# Substitutions in a minibinder against a pyridoxamine 5'-phosphate oxidase family protein

The target is a pyridoxamine 5'-phosphate oxidase family protein from Hyphomicrobium sp.

Target sequence: MEEALRAKILDLLSSQHLMTLATIRPDGYPQATTVNYINDGLTVYFATDAASQKVANITLNNKVSIAITSQTEDFYRLSGLSMSGVARRILEKHIADEIVLRLFSTLPQSKRYVPHDPERLAVYLITPVAMALVDYASGFGKRCLVEL

Starting binder: GDDFFDFFFFDDDDDDYYLEFMIYLLRKALDMLKRAMEKGPKNPDKVEKYAKMLKKFMKDLGEEFGIDDDEFEELRKYLENQ

The two are predicted to dock like this:
């Protein structure tokens, strides 16, 4: 991956807090949900209720996609990332607990986005397989594709 | 049900759940800070990271519920003895 492209992707990932997560239902229909995330490099982490439909989906098919957009009203600064990846549940308790701490340390205090039962949280990482970046500041409609 | 917003587990009595979750986060952050400190200078970055998280969560709790420094010290001692 070109270094300038990597830097743009990392800037977008680190600057946002919400993503659209797409998972595959057992009946074959996609499910798209909004989730809070953090990243370490290109690896994305999120937490969700262990009883949720998305956990059931990932258990049967761990291929996922995410979409992230910059939060701006300036059309000339819009950027968006689409990522295909593989989700893996983090079962190591100390690692999962650290990810939960990081996820909730980035939330604004005034927003009460809290789980009803934190012991029911399922924590995942997403390893990217392919990405597409659209960055309108570099040229309107220009797409940069990456295979990993 | 469909979970369009994962962190919208609220019901109408969200102050009780917020307090319980903040105490949960404080306990986990304190445990991780204590472990990083017990390993000594080998983990200086982890000590700083968990101390920042603990400070952030305590600030959030104090702003939401008006908790003063003495009350925080009592809470810290309670959590360390659990």

All structures here are computed, and the effect of each substitution is inferred from the predicted interface, not measured.

## Y18->E

Y18, in the binder's first helix, rests against the target's V114. Y18->E, applied to this binder, is predicted to yield a looser binder of the target. E18 still reaches V114, while the binder's M53 loses the target's L101. A charged carboxylate probably covers valine less well than an aromatic ring does. The starting binder remains the parent.

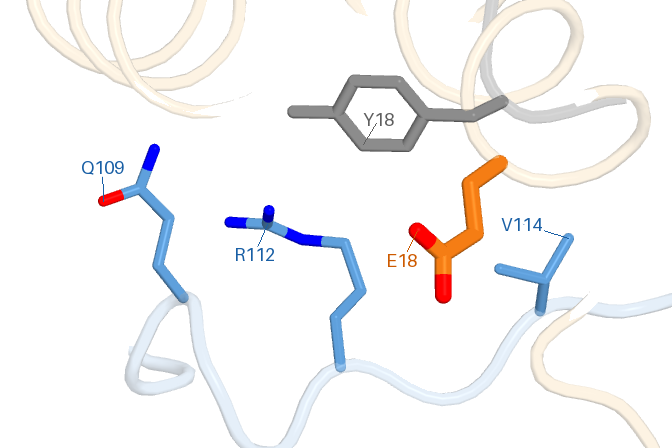
Y18->E near target Q109, R112 and V114, with the old side chain gray, the new one orange and target residues blue. Throughout, dashed lines are the polar contacts of just the one model drawn; some don't hold up in repeat predictions, and the text doesn't count them.

## F5->Y, F21->L and D60->S

Loop residue F5 touches the target's T34, and F21 in the first helix sits among target F104, V114, P115 and P118. D60, in the second helix, makes a backbone hydrogen bond to target Q109. As a result of the three substitutions, predicted affinity decreases sharply. The candidate cannot be placed reliably on the target, so its contacts are unknown. Shrinking F21 within its hydrophobic patch is a plausible cause, but it is not tested alone.

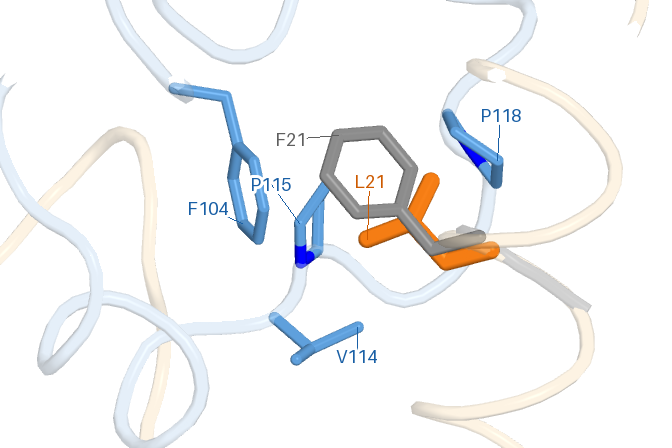
F21->L with target F104, V114, P115 and P118.

## M22->L, P44->K and M53->I

Neither M22 nor P44 has a lasting target contact, while M53, in the second helix, lies against target L101 and R102. The binder is altered at all three positions, and its modelled grip is thereby tightened.

I53 keeps L101 and trades R102 for S105, and the binder's Y24 gains target E119, although binder K56 and D60 lose hydrogen bonds. Compact isoleucine may fit the target helix well, but L22 and K44, still without contacts, could contribute through the binder's fold. This candidate becomes the parent.

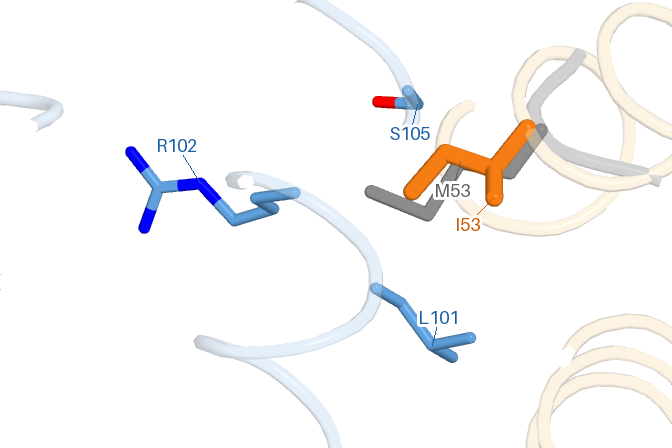
M53->I with target L101, R102 and S105.

## D2->Q and K56->N

D2, in the binder's N-terminal loop, hydrogen-bonds to target Q31 and the backbone of target Q53. K56, in the second helix, leans on target S105. The double variant's predicted affinity falls steeply. Neither new residue holds a contact, and the binder's I53 loses L101 and S105 while its F57 loses F104. Asparagine may be too short to replace lysine, though the loss of D2's hydrogen bonds could matter too.

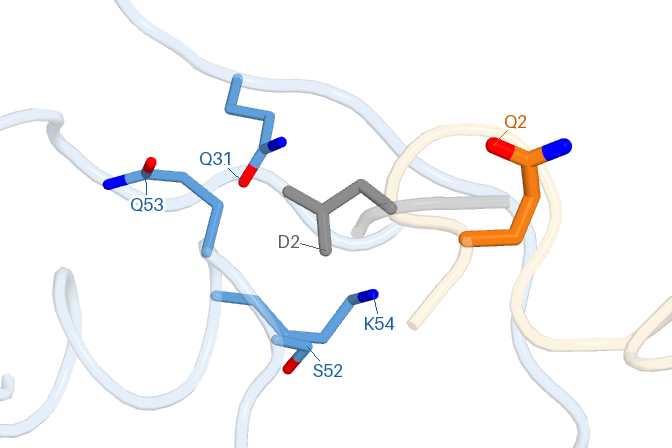
D2->Q with target Q31, S52, Q53 and K54.

## F4->Y and K28->R

Loop residue F4 grazes target T33 and T34. K28, in the first helix, touches target L101 and forms a salt bridge with D97, but lies near the like charge of K93. These substitutions are predicted to yield a looser binder. Y4 stays peripheral, R28 keeps the salt bridge without the close approach to K93, and the binder's Y24 loses E119. The contacts offer no clear explanation.

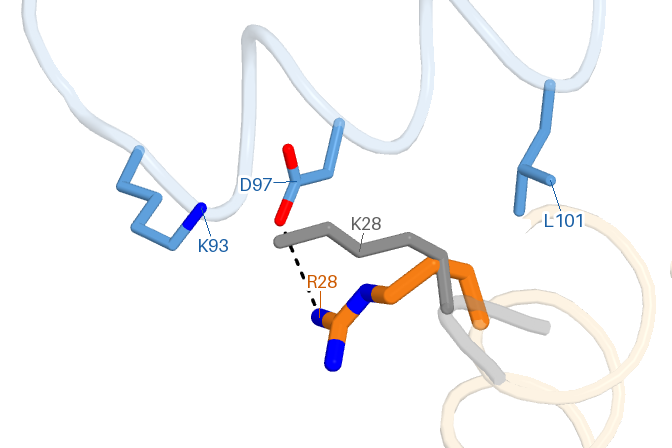
K28->R with target K93, D97 and L101.

## K28->T

The parent still has K28 against target D97 and L101, close to K93. As a result of K28->T, predicted affinity increases. T28 touches D97 and L101 with neither the salt bridge nor the nearby repulsion. The binder's Y24 now hydrogen-bonds to D97, its F21 gains L121 and its F7 gains L107. A short, neutral side chain may let the helix settle and leave D97 available to Y24. This candidate becomes the parent.

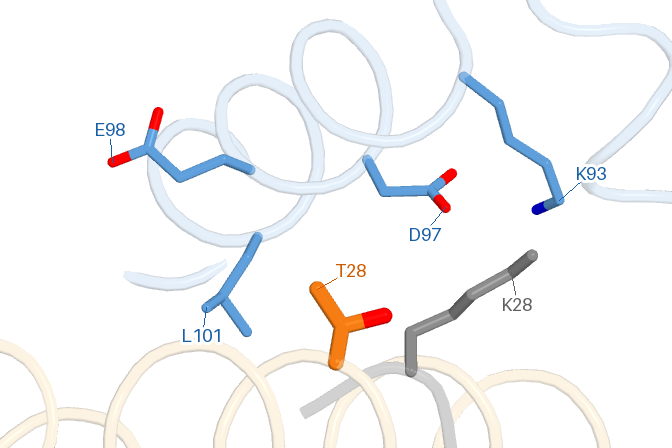
K28->T with target K93, D97, E98 and L101.

## Y18->E in the T28 parent

Y18 now lies against both K111 and V114 of the target. The binder is altered by Y18->E, and its modelled grip is thereby greatly loosened. E18 has no stable contact, even with a lysine available, and binder D15 and E64 lose their salt bridges to K111. The ring probably offers this target loop a broad surface that glutamate cannot supply.

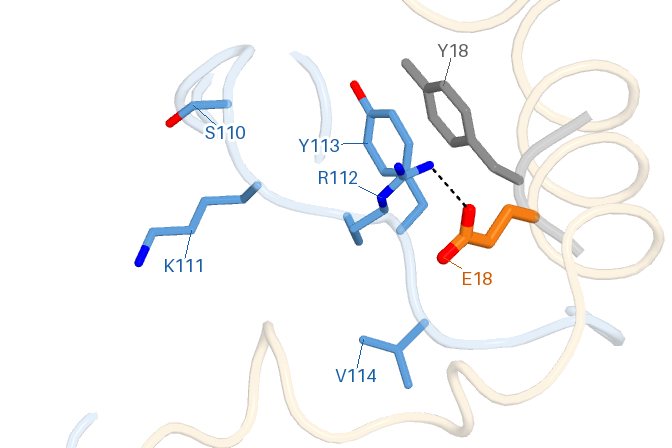
Y18->E beside the target loop from S110 to V114.

## D6->F, K49->L and K56->N

Loop residue D6 hydrogen-bonds to target T48. In the second helix, K49 pairs with target E98 near the like-charged R102, and K56 touches S105. The triple variant's predicted affinity decreases sharply. F6 finds target N36 and L107, but L49 and N56 make no lasting contact, and the binder's F57 loses S105. As in the earlier N56 candidate, the second helix loses contacts, which casts suspicion on that substitution without isolating it.

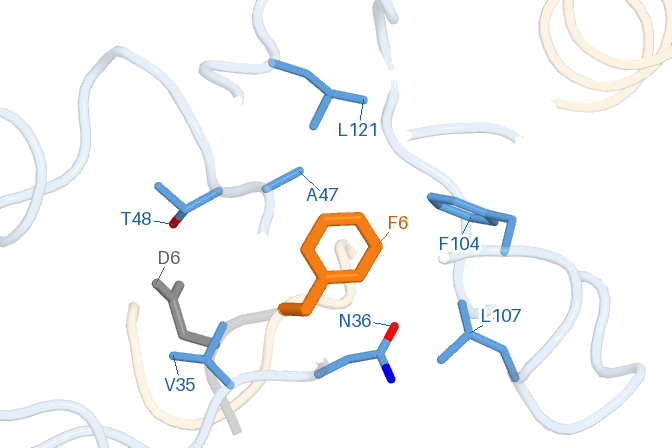
D6->F with target residues including N36, T48, F104 and L107.

## I53->Y

I53 sits against target L101 and S105. I53->Y is predicted to yield a much looser binder. Y53 keeps both and adds R102, but the binder's Y24 no longer lies against D97 and V100, and its F7 loses L107. The ring may shift how the binder's helices sit, costing more than it adds locally.

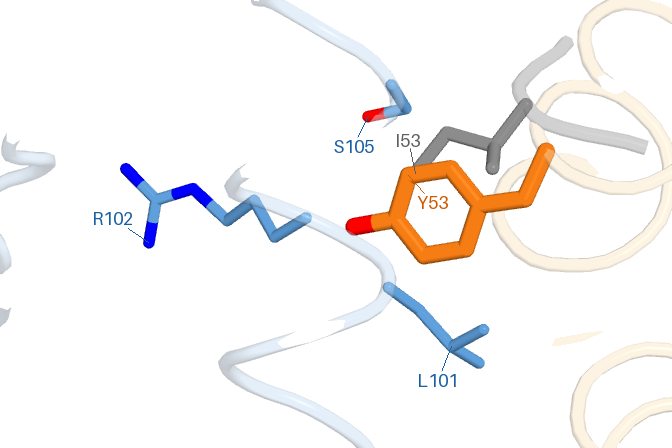
I53->Y with target L101, R102 and S105.

## D12->E and D15->N

Loop residue D12 brushes target H116, and D15 in the first helix forms a salt bridge with target K111. With both substitutions, predicted affinity roughly holds. E12 has no persistent contact and N15 only skims K111, so this salt bridge appears dispensable. The parent is kept.

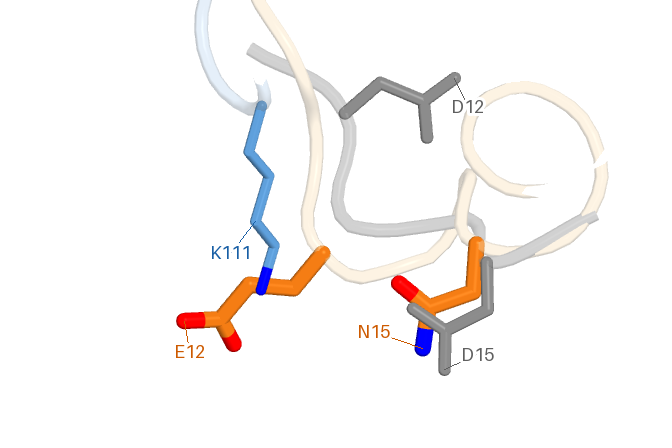
D12->E and D15->N with target K111, the old binder overlaid on the new pose.

## D6->M

D6 hydrogen-bonds to target T48. The binder is altered by D6->M, and its modelled grip stays about as it was. M6 lightly touches target T34 and Y113, while the binder's D60 regains its backbone hydrogen bond to Q109. The bond to T48 seems to be unnecessary or easily compensated. The parent is kept.

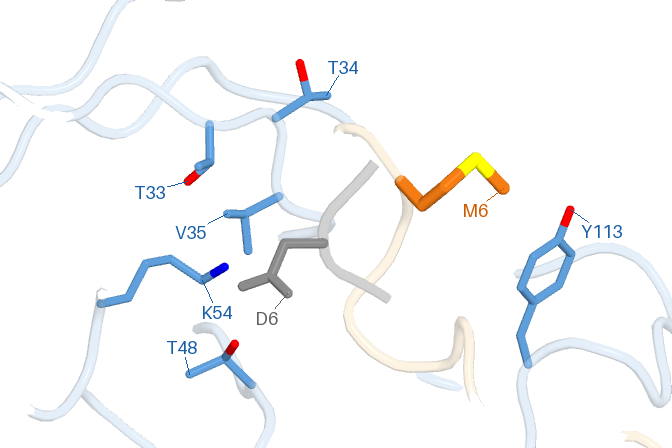
D6->M with target residues including T34, T48 and Y113.

## D6->W, F8->V and K56->I

Binder D6 and F8 both contact target T48, and K56 rests on target S105. This variant's predicted affinity decreases. W6 and V8 hold no contacts, I56 scarcely reaches S105, and binder D15 and E64 lose their salt bridges to K111. Since methionine is tolerated at position 6, losing the aspartate is an unlikely cause, but tryptophan's bulk cannot be separated from the other changes.

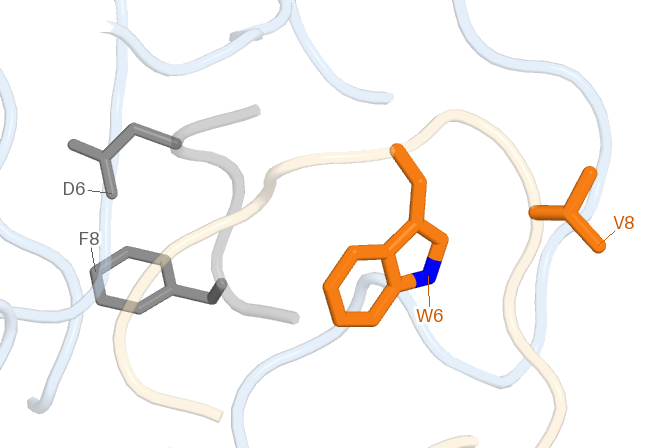
D6->W and F8->V, with the old binder overlaid on the new pose and no target residue close enough to draw.

## Y24->K and T28->K

Y24, in the first helix, hydrogen-bonds to target D97 and lies against V100 and P118. Nearby T28 touches D97 and L101. The two lysines are predicted to yield a far looser binder. K24 makes no lasting contact, and K28 recovers the D97 salt bridge along with its closeness to K93. This undoes a favorable substitution, and the missing tyrosine ring probably adds to the cost.

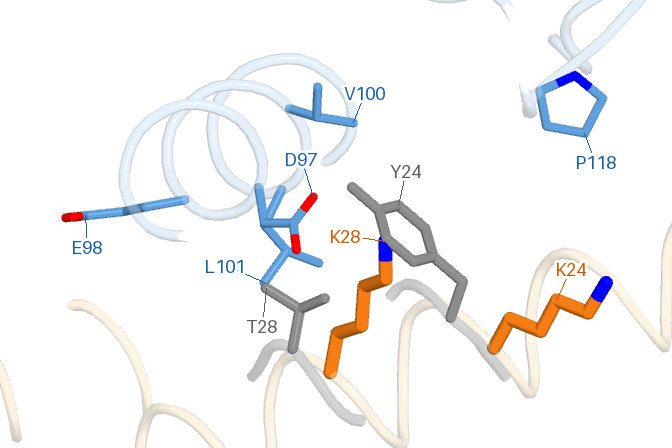
Y24->K and T28->K with target D97, E98, V100, L101 and P118.

## Y18->P and K56->R

Y18 contacts target K111 and V114, and K56 contacts target S105. As a result of these substitutions, predicted affinity drops steeply. R56 hydrogen-bonds to the backbone of S105 and L107, but P18 retains only V114 and the binder's Y17 loses H116. Proline removes the ring and may distort the first helix, making it the likelier cause, though neither change is isolated.

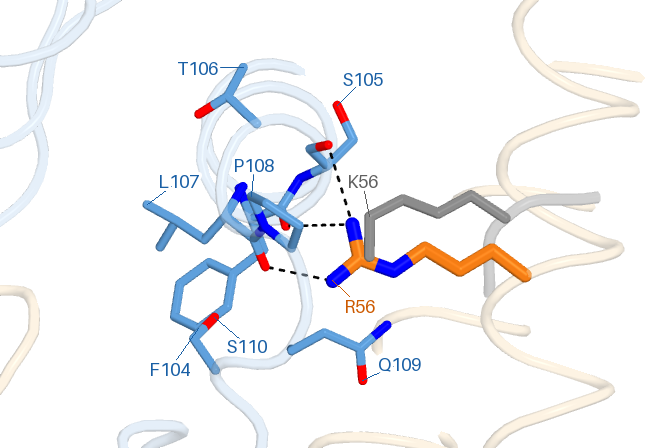
K56->R beside the target segment from F104 to S110.

## I53->W

I53 lies against target L101 and S105. The binder is altered by I53->W, and its modelled grip is thereby loosened. W53 spreads over E98, L101, R102 and S105 and hydrogen-bonds to S105. Yet the binder's Y24 again loses its packing against D97 and V100. Both aromatics seem to unsettle the first helix, although tryptophan costs less than tyrosine, so size alone is not the explanation.

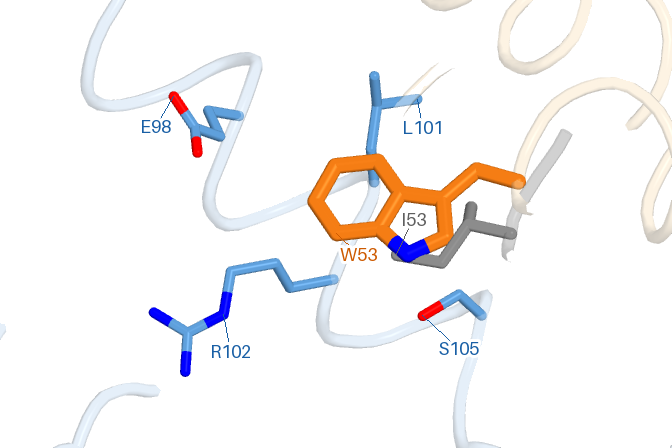
I53->W with target E98, L101, R102 and S105.

## F10->Y

Loop residue F10 lightly touches target R112 and V114. The F10->Y variant's predicted affinity is roughly maintained. Y10 lies against K111 and R112 and forms a backbone-to-backbone hydrogen bond with R112, while the binder's F7 loses L107. The gain and loss may cancel. The parent is kept.

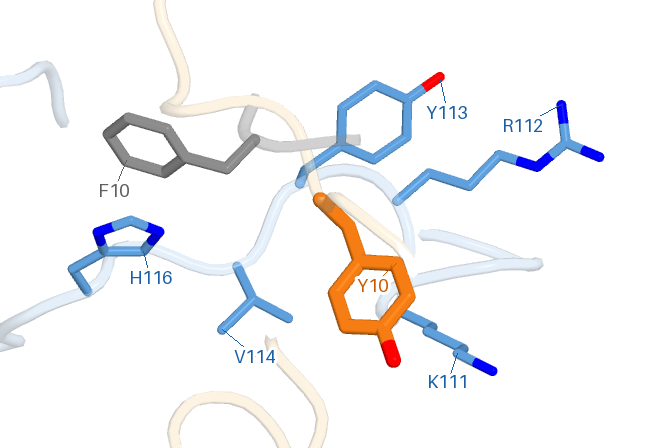
F10->Y with target K111, R112, Y113, V114 and H116.

## F7->Y

Loop residue F7 sits among target L18, N36, L107 and Y113. F7->Y is predicted to yield a binder about equivalent to the parent. Y7 contacts F104 instead, and the binder's F57 and D60 gain contacts with Q109. The binder's loop appears able to adopt several comparable arrangements. The parent is kept.

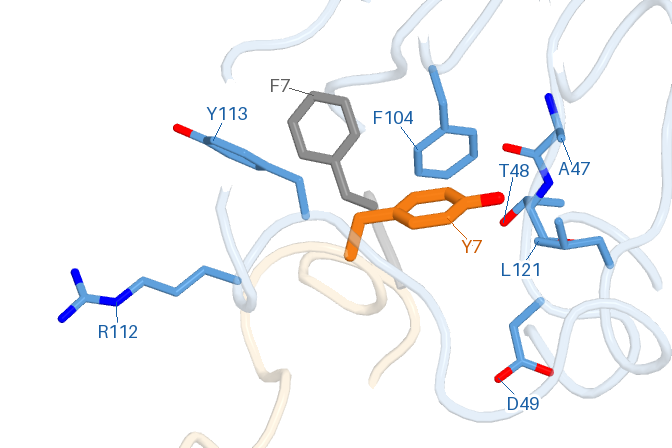
F7->Y with target residues including T48, F104, Y113 and L121.

## F9->D and F72->L

Loop residue F9 only brushes target R112, and F72 in the third helix has no regular target contact. As a result of these substitutions, predicted affinity increases. D9 still only brushes R112, L72 remains off the interface, and the binder's E64 loses its packing against K111. Aspartate may suit the positively charged surroundings, but the contacts do not explain the gain or say which change produces it. This candidate becomes the parent.

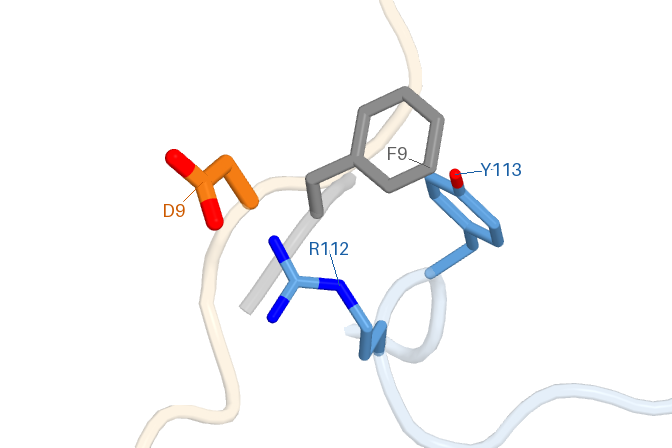
F9->D with target R112 and Y113.

## The final design

The best design carries F9->D, M22->L, K28->T, P44->K, M53->I and F72->L. It is predicted to bind far better than the starting binder, with a confidently modelled interface.

Final sequence: GDDFFDFFDFDDDDDDYYLEFLIYLLRTALDMLKRAMEKGPKNKDKVEKYAKILKKFMKDLGEEFGIDDDELEELRKYLENQ

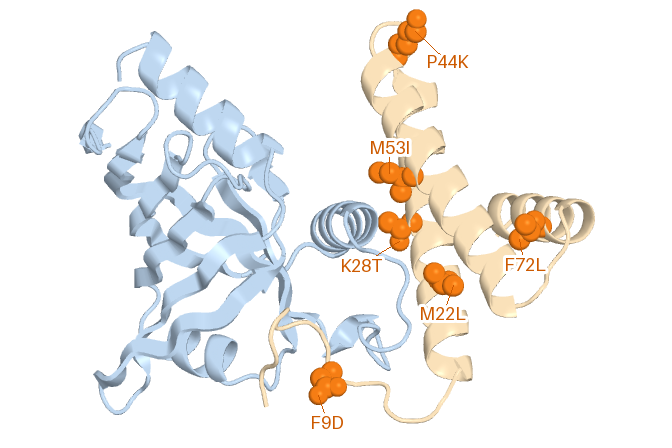
The final complex, with the target pale blue, the binder pale orange and side chains that differ from the start as orange spheres.

## What the target wants from a binder

The predictions favor hydrophobic coverage of the target helix around L101 and F104 and of the following loop around V114 and P118. Binder F21 spans both regions, while L25, A29, Y50, I53 and F57 surround L101. This assignment rests mostly on modelled contacts, since few of these positions are varied alone.

In the binder's first helix, the predictions favor tyrosine at 18 against target K111 and V114, and a short, neutral threonine at 28. Y24 beside it appears useful, combining a ring against V100 and P118 with a hydrogen bond to D97. In the second helix they favor compact isoleucine at 53 and, less certainly, lysine at 56, whose replacements all occur alongside other substitutions.

The N-terminal loop is more permissive, accepting methionine at 6 or tyrosine at 7 or 10, and the salt bridge from binder D15 appears optional. The predictions disfavor glutamate and probably proline at 18, long positive side chains at 28, and tyrosine or tryptophan at 53, where added local contacts come with lost packing in the first helix.